# Designing an antibody Fv against UPF0297 protein GX291_04550

Target, UPF0297 protein GX291_04550 from Bacillota: MSENLNNTMKYDGFQEQELSMSEVIRIVYRALKERGYEPENQIVGYILSGDPTYITSHNDARKLVRQVERDDLLAAILKSYIENEKIAE

Starting Fv, with heavy (HC) and light (LC) chains each numbered sequentially: VH: EVQLLESGGGLVQPGGSLRLSCAASGFTFSDYIDMWVRQAPGKGLEWVSSINSSNGRTFYADTVKGRFTISRDNSKNTLYLQMNSLRAEDTAVYYCARLEIGDSTIDQYWGQGTLVTVSS VL: QSALTQPASVSGSPGQSITISCTGTSSDGGGLQPVSWYQQHPGKAPKLMIYDIDIRPSGVSNRFSGSKSGNTASLTISGLQAEDEADYYCSSTRFPGSLVFGTGTKVTVL

Predicted complex (target, then binder):
Amino acid sequence: MSENLNNTMKYDGFQEQELSMSEVIRIVYRALKERGYEPENQIVGYILSGDPTYITSHNDARKLVRQVERDDLLAAILKSYIENEKIAE
Amino acid sequence: EVQLLESGGGLVQPGGSLRLSCAASGFTFSDYIDMWVRQAPGKGLEWVSSINSSNGRTFYADTVKGRFTISRDNSKNTLYLQMNSLRAEDTAVYYCARLEIGDSTIDQYWGQGTLVTVSS
Amino acid sequence: QSALTQPASVSGSPGQSITISCTGTSSDGGGLQPVSWYQQHPGKAPKLMIYDIDIRPSGVSNRFSGSKSGNTASLTISGLQAEDEADYYCSSTRFPGSLVFGTGTKVTVL
């Protein structure tokens, strides 16, 4: 089963593109890894605290993660886990 | 022009209560973390409590949980620390601080500190 | 939990480089994350010198640099000057929303 968690926010105009939650997570994870963090710890810290200092500014990761709601990010992660583990089946 | 001003420190007996205030002025940035950091005489820094401006979440050091309460009054742009059941080991200079968190920057601001003395 | 461990003091002569270490415990999730450094002159409030391991805030001299390897972070002051004489504290998170400071290091310029 393919896990593609798309952001459905309205985009206003031809020049803007919405990133899926999967793409947001991937970019943020890679940026944190490149900076020598353990990315899971930093992402969990951000989700639980709301403190954006957990997310490095490298590769615009902090800017990107601040453009989405933490609840939506967590919900996307949980939904992916539930689907992959077939919990609702 | 940007300023944090603490007030409310003083001498108090063990078991007593005190409320610290930190008035903020000149700030226009809306995404920040406010915190209290204390320093006992001749000792190091100890984080006490934080409050997130965007979601109102509060966090406390284990040494103060259940006794201290951090809060904000946004209409007065003022941070508070309610300190109850005070003990001698709470004697310290208490600083308020604000971290403004931008996309690529962090800016910090600190108050001057206010002294709390807990003594019989 | 206990403070992050720093040496009590470090000294150097003007123009030299010095390094201050900051070590977490195993309960710090296998390492210090994130890491910040603060400078405090006597009677003054702390000043943020480094955040996110090695990033300098605006207005902080490039003589200050940070690094991290495993559970140990380091602050290096190059070209040591008299005004660098102060107390230095690292900080990190122990659990989401929490903050812990190091034990502090007094830097003396000989």
């Amino acid at each position: 089963m393919s896990e593609n968690l798309n952001n459905t926010m309205k985009y206003d105009g031809f020049q803007e593109q919405e990133l899926s939650m999967s793409e947001v997570i991937r970019i943020v994870y890679r940026a944190l890894k490149e900076r020598g963090y353990e990315p899971e710890n930093q992402i969990v810290g951000y989700i639980l605290s709301g403190d954006p200092t957990y997310i490095t500014s490298h590769n615009d990761a902090r800017k990107l993660v601040r453009q989405v709601e933490r609840d939506d990010l967590l919900a996307a992660i949980l939904k992916s886990y539930i689907e992959n583990e077939k919990i609702a089946e | 022009e940007v300023q944090l001003l603490e007030s409310g420190g003083g001498l108090v007996q063990p078991g007593g209560s005190l409320r610290l205030s930190c008035a903020a002025s000149g700030f226009t940035f809306s995404d920040y973390i406010d915190m209290w950091v204390r320093q006992a005489p001749g000792k190091g820094l100890e984080w006490v409590s934080s409050i997130n401006s965007s979601n109102g979440r509060t966090f406390y050091a284990d040494t103060v949980k259940g006794r201290f309460t951090i809060s904000r009054d946004n209409s007065k742009n003022t941070l508070y620390l309610q300190m109850n059941s005070l003990r001698a080991e709470d004697t310290a200079v208490y600083y308020c601080a604000r971290l403004e968190i931008g996309d690529s920057t962090i800016d910090q601001y600190w108050g001057q500190g206010t002294l709390v003395t807990v003594s019989s | 939990q206990s403070a992050l461990t720093q040496p009590a003091s470090v000294s150097g002569s003007p123009g030299q480089s010095i390094t201050i270490s900051c070590t977490g415990t195993s309960s710090d999730g296998g390492g210090l994350q994130p890491v910040s450094w603060y400078q405090q002159h006597p009677g003054k409030a702390p000043k943020l010198m480094i955040y996110d391991i090695d990033i300098r805030p605006s207005g902080v001299s490039n003589r200050f640099s940070g690094s991290k390897s495993g559970n140990t972070a380091s602050l290096t002051i190059s070209g040591l000057q008299a005004e660098d004489e102060a107390d230095y504290y690292c900080s990190s998170t122990r659990f989401p929303g929490s903050l812990v400071f190091g034990t502090g290091t007094k830097v003396t310029v000989l």

All structures and binding effects described here were predicted, and none was measured.

## 1. HC 102, LC 33 and LC 55

The first design combined G to D at HC position 102, Q to N at LC position 33 and I to K at LC position 55. Originally, the glycine backbone hydrogen-bonded to target R62, the glutamine lay against target Q42, and the isoleucine grazed target R35 and S57.

The predicted effect on binding was neutral, so the starting Fv remained the current lead. LC N33 added packing against target Y37, but LC K55 brought positive charge near target R35, and HC I101 lost its backbone hydrogen bond to target R66. Gains and losses may have cancelled.

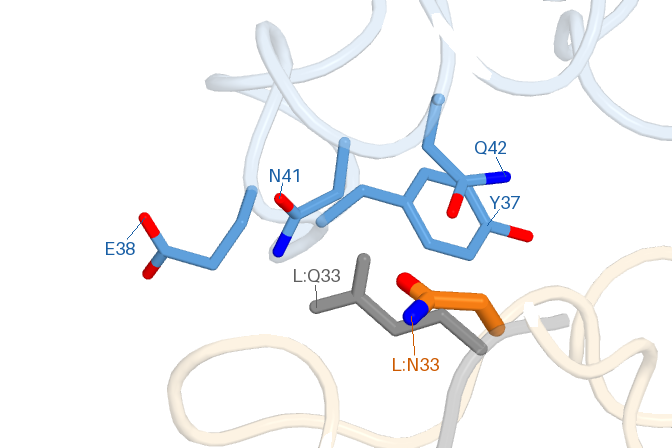
Q to N at LC position 33, with the old side chain gray, the new one orange, and target Y37, E38, N41 and Q42 blue. Dashes in these pictures mark polar contacts in a single prediction; the text goes by what most predictions agree on, which may be fewer bonds.

## 2. HC 52 and LC 93

Next came N to L at HC position 52 and T to N at LC position 93. HC N52 had hydrogen-bonded to the backbone of target G50, while LC T93 rested against target Y54.

This sequence was predicted to bind more tightly and became the current lead. The leucine packed against target G50, and the new asparagine hydrogen-bonded to target Y54 while retaining the packing. Either could have supplied the gain.

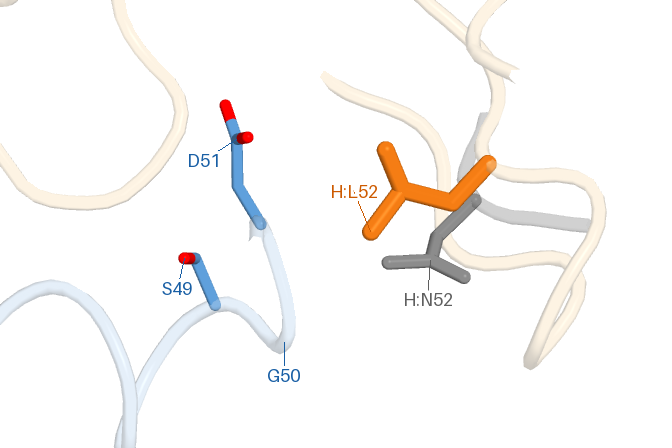
N to L at HC position 52, beside target S49, G50 and D51.

## 3. LC 53 and LC 54

In CDR-L2, I to W at LC position 53 and D to E at LC position 54 enlarged residues that respectively packed against target Y37 and formed a salt bridge with target R35.

Predicted binding deteriorated sharply, and both mutations were dropped. No reliable pose emerged, so crowding by the larger side chains was only a guess.

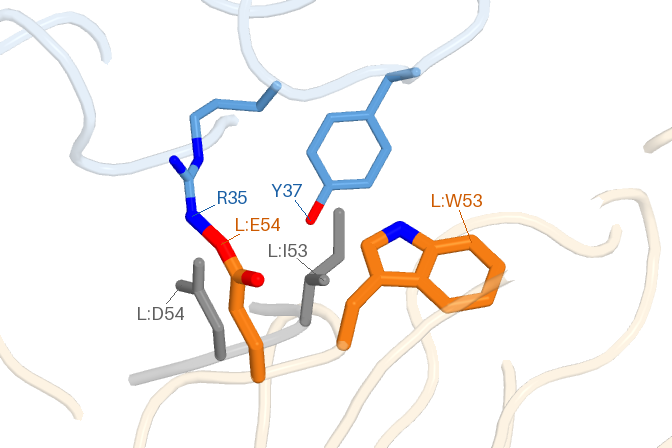
I to W at LC position 53 and D to E at LC position 54, with target R35 and Y37.

## 4. HC 103

D to M at HC position 103 replaced a CDR-H3 aspartate that lay against target K63 and paired with target R66.

The methionine form was predicted to perform worse than the current lead. It kept the packing but lost the salt bridge, suggesting that negative charge mattered beside this basic helix.

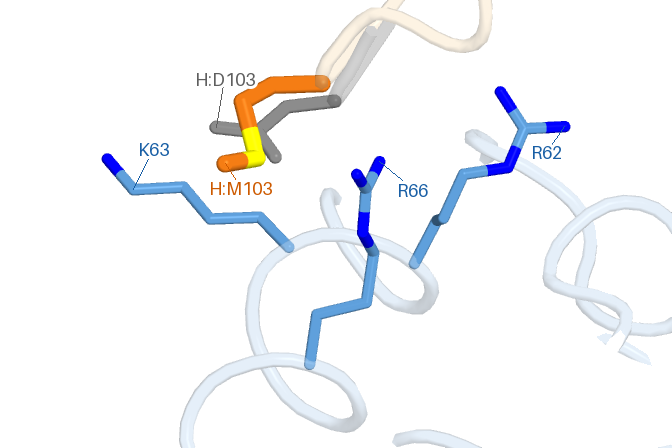
D to M at HC position 103, near target R62, K63 and R66.

## 5. LC 53

I to D at LC position 53 put a charge where isoleucine had covered target Y37.

The computed effect was unfavorable. The aspartate added a hydrogen bond to that tyrosine, but LC Q33 stopped packing against target Q42, as did LC D52 against target T56, and LC K68 lost its hydrogen bond to the target G36 backbone. The new bond apparently came at its neighbors' expense.

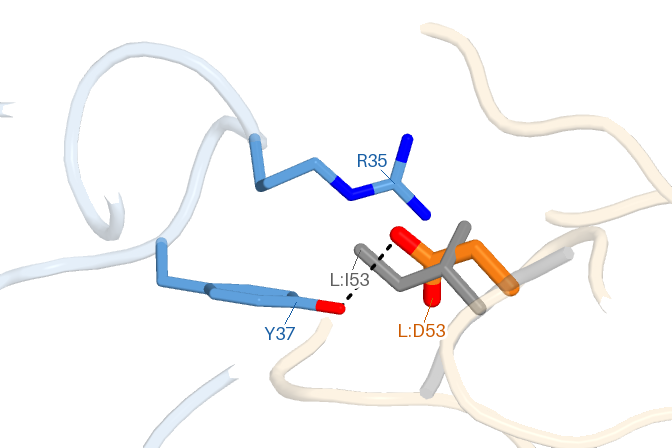
I to D at LC position 53, beside target R35 and Y37.

## 6. HC 52

L to V at HC position 52 shortened the CDR-H2 side chain resting on target G50.

This sequence was predicted to bind about as tightly, and leucine stayed. Valine only brushed target S49 and G50, and HC G102 lost a backbone hydrogen bond to target R66. Close packing here therefore seemed dispensable.

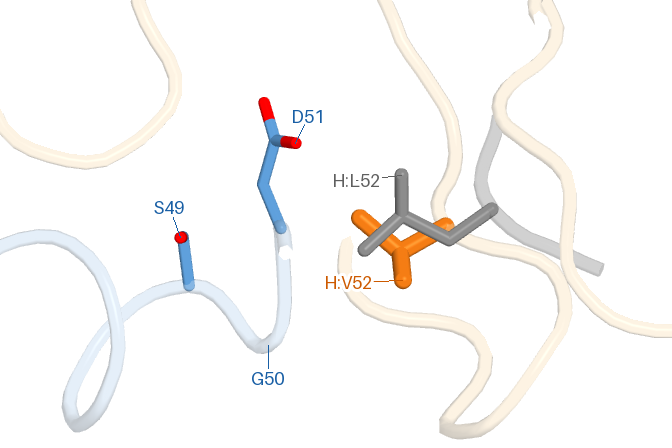
L to V at HC position 52, with target S49, G50 and D51.

## 7. HC 55 and LC 93

N to G at HC position 55 accompanied N to D at LC position 93. The first asparagine had skimmed target S49, G50 and R70, while the second packed against target Y54 and hydrogen-bonded to it.

Modelled binding deteriorated greatly, and the pair was discarded. With no trustworthy pose, the cause stayed open: a partly buried carboxylate or a looser CDR-H2 could have contributed.

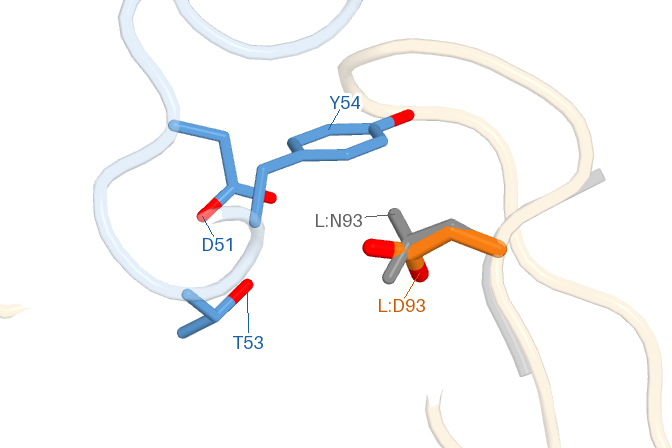
N to D at LC position 93, laid onto the earlier design's pose, with target D51, T53 and Y54.

## 8. LC 95

F to N at LC position 95 removed a CDR-L3 ring that scarcely reached target Y54.

This form performed on a par with the current lead in the prediction and was not kept. Its backbone hydrogen-bonded to target Y54, and HC L52 gained packing against target D51, apparently without net benefit.

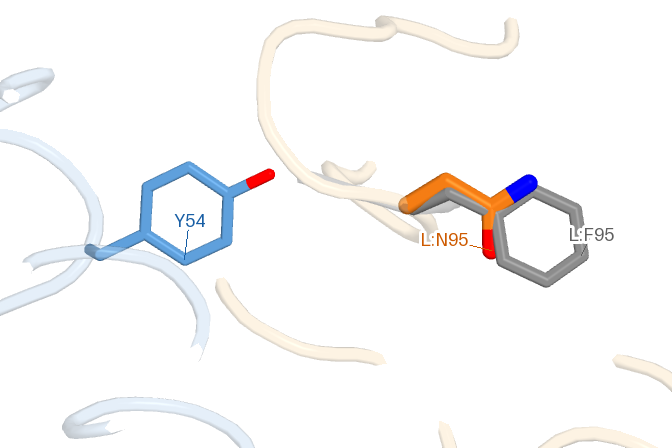
F to N at LC position 95, beside target Y54.

## 9. HC 104

S to G at HC position 104 removed a side chain in glancing contact with target S57 and R62.

The predicted effect was neutral, and serine stayed. Glycine still grazed target S57, consistent with a peripheral position.

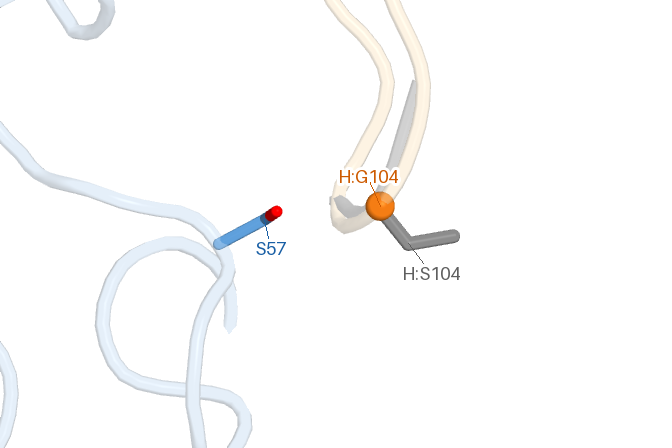
S to G at HC position 104, near target S57.

## 10. HC 31

D to N at HC position 31 neutralized the CDR-H1 salt-bridge partner of target R66.

The sequence was predicted to bind with much the same tightness and was not adopted. Asparagine made only marginal contact with the arginine, while HC L52 gained packing against target D51. This bridge seemed less important than the one from HC D103.

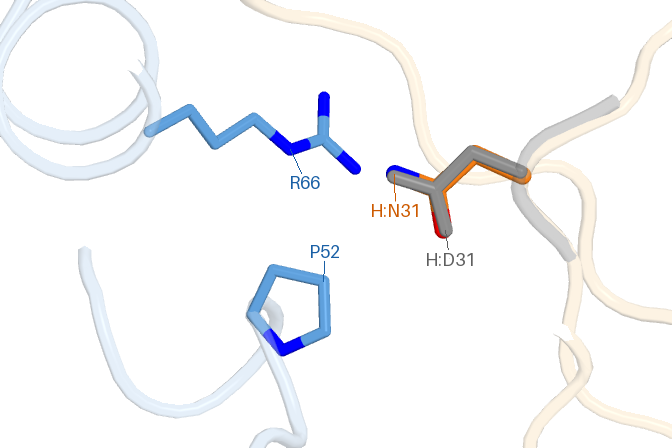
D to N at HC position 31, with target P52 and R66.

## 11. HC 52, LC 52 and LC 53

This design combined L to T at HC position 52, D to S at LC position 52 and I to Y at LC position 53. The leucine had contacted target G50 and the isoleucine target Y37. The aspartate had centered a hydrogen-bond network involving target R35, Y37, T56 and S57.

Predicted binding deteriorated steeply, leaving the current lead in place. Disruption of that network was plausible, but the pose was too uncertain to tell.

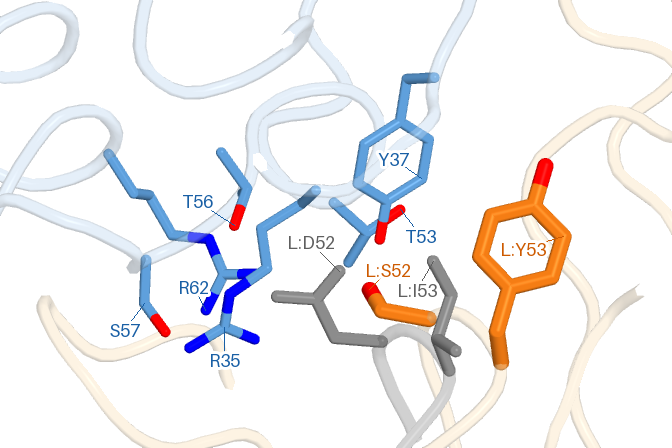
D to S at LC position 52 and I to Y at LC position 53, with target R35, Y37, T53, T56, S57 and R62.

## 12. HC 103, LC 52 and LC 93

D to L at HC position 103, D to N at LC position 52 and N to I at LC position 93 came together. The old residues had supplied, respectively, a salt bridge to target R66, the network around target Y37 and T56, and a hydrogen bond to target Y54.

This form was predicted to perform far worse than the current lead and could not be placed reliably. Lost polar contacts probably contributed, though no mutation could be singled out.

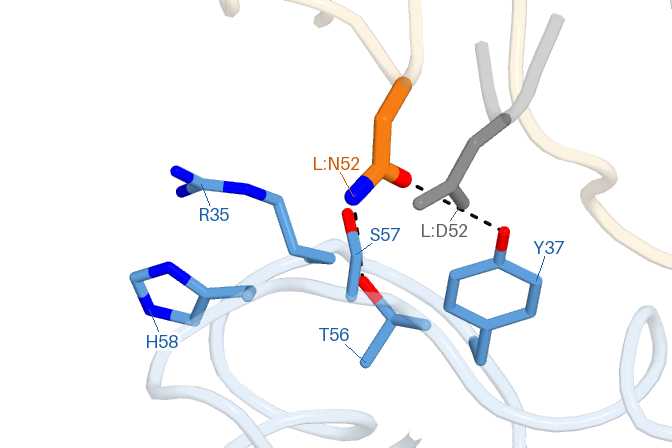
D to N at LC position 52, among target R35, Y37, T56, S57 and H58.

## 13. HC 101

I to M at HC position 101 altered a residue that sat against target P52 and T53, its backbone hydrogen-bonded to target R66.

The computed effect was unfavorable, and isoleucine stayed. No dependable pose explained why, but flexible methionine may have fitted this patch less well than a branched side chain.

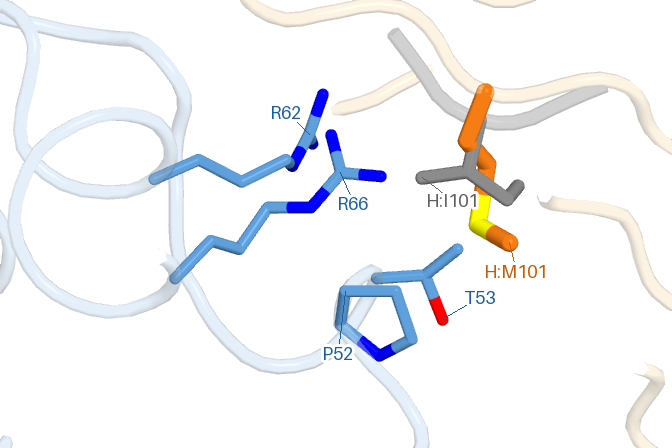
I to M at HC position 101, laid onto the earlier design's pose, with target P52, T53, R62 and R66.

## 14. HC 52 and LC 95

L to H at HC position 52 was paired with F to Y at LC position 95. The leucine had covered target G50, and the phenylalanine lightly touched target Y54.

The sequence was predicted to bind more loosely and was dropped. Histidine packed against target S49 and D51 and hydrogen-bonded to that serine's backbone, while the LC Y95 backbone bonded to target Y54. These contacts did not explain the loss, though burying a polar ring may have been costly.

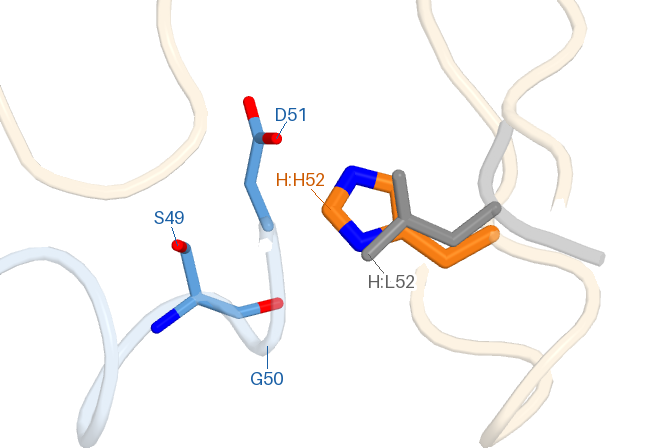
L to H at HC position 52, beside target S49, G50 and D51.

## 15. HC 102

G to T at HC position 102 added a side chain where the backbone hydrogen-bonded to target R62 and R66.

Predicted binding improved, making this the current lead. HC L52 gained packing against target D51 and the bond to target R62 persisted, but HC positions 101 and 102 lost their backbone bonds to target R66. The contacts gave no clear explanation; perhaps threonine stiffened CDR-H3.

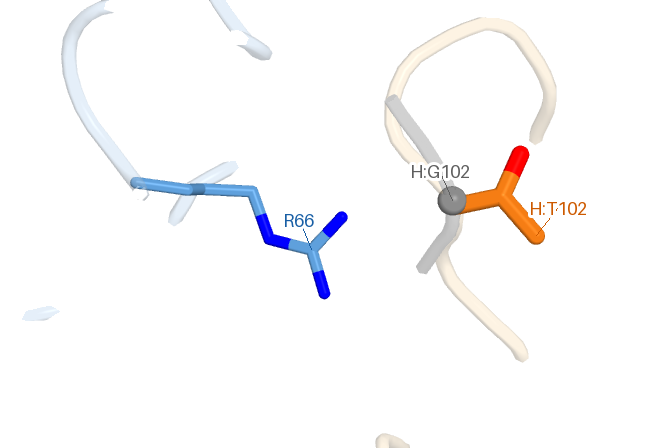
G to T at HC position 102, near target R66.

## 16. HC 108, LC 30 and LC 98

Q to G at HC position 108 joined G to R at LC position 30 and S to G at LC position 98. HC Q108 had no consistent target contact, while LC G30 grazed target N41 and LC S98 grazed target Y54.

This form was predicted to outperform the current lead and replaced it. The arginine packed against target N41 and hydrogen-bonded to it, HC I106 gained packing against target R62, and neither new glycine held a steady contact. Arginine's reach was a plausible explanation, although it was never tested alone.

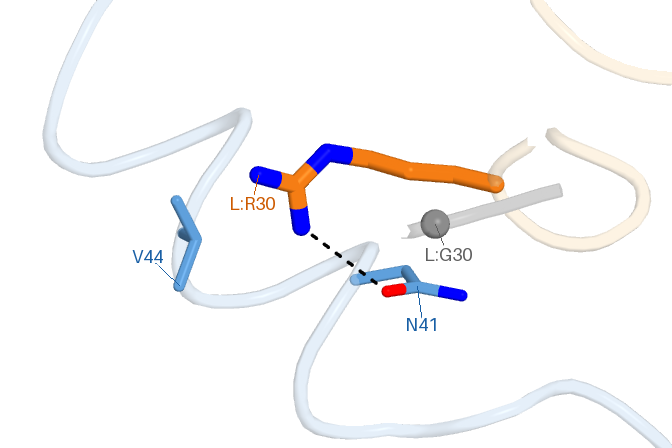
G to R at LC position 30, with target N41 and V44.

## 17. LC 96

P to V at LC position 96 replaced a proline whose backbone by then hydrogen-bonded to target S49.

The predicted effect was favorable, and the mutation was kept. Valine packed against target L48 and S49, and LC F95 traded packing against target G45 for target N41. LC R30 lost its packing there, and HC N55 lost a hydrogen bond to the target S49 backbone. Better nonpolar fit along this helix probably outweighed those losses.

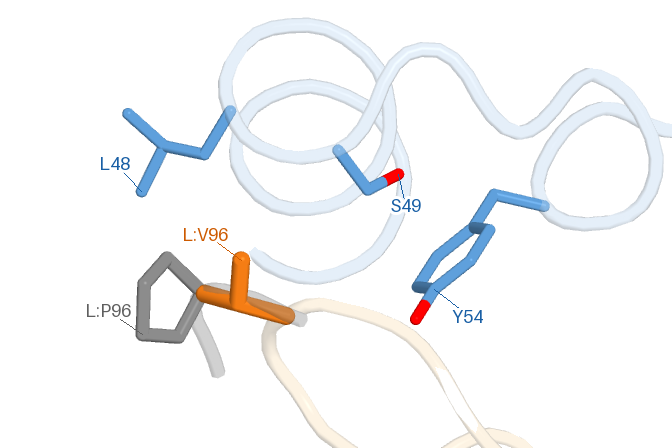
P to V at LC position 96, beside target L48, S49 and Y54.

## The final design and what the target wants

Design 17 was the best overall, with a confidently modelled interface and far better predicted binding than the start. It carried the new residues HC L52, T102 and G108 and LC R30, N93, V96 and G98.

Final sequence: VH: EVQLLESGGGLVQPGGSLRLSCAASGFTFSDYIDMWVRQAPGKGLEWVSSILSSNGRTFYADTVKGRFTISRDNSKNTLYLQMNSLRAEDTAVYYCARLEITDSTIDGYWGQGTLVTVSS VL: QSALTQPASVSGSPGQSITISCTGTSSDGRGLQPVSWYQQHPGKAPKLMIYDIDIRPSGVSNRFSGSKSGNTASLTISGLQAEDEADYYCSSNRFVGGLVFGTGTKVTVL

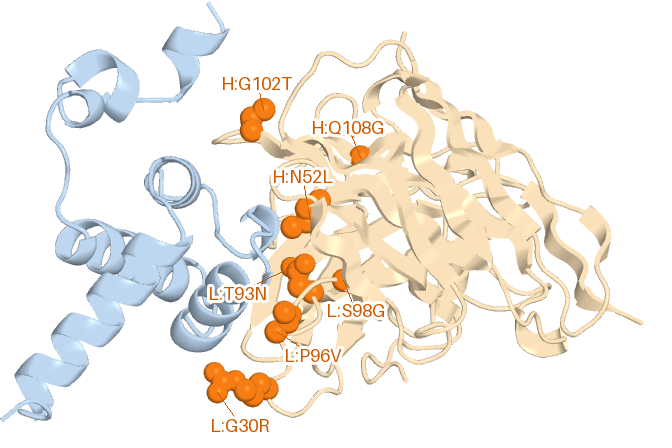
The final complex, with the target pale blue, the binder pale orange, and side chains differing from the start as orange spheres.

On the heavy chain, the predictions favored aspartate at position 103 facing target K63 and R66, isoleucine at 101 against target P52 and T53, and threonine at 102. An aliphatic leucine or valine suited HC position 52 near target G50, while HC positions 31 and 104 tolerated the changes tried.

On the light chain, they favored keeping D52, I53 and D54, a hydrophobic residue flanked by short acids, against target R35, Y37 and T56. Valine suited LC position 96 beside target L48 and S49. LC N93 near target Y54 and LC R30 near target N41 were favored only in combination with other mutations.

The predictions argued against methionine at HC position 101 or 103 and aspartate at LC position 53. With less certainty about the individual culprit, they also disfavored histidine or threonine at HC position 52, large aromatics at LC position 53, and the replacements tried for LC D52 and N93. Added hydrogen bonds alone were a poor guide to predicted binding.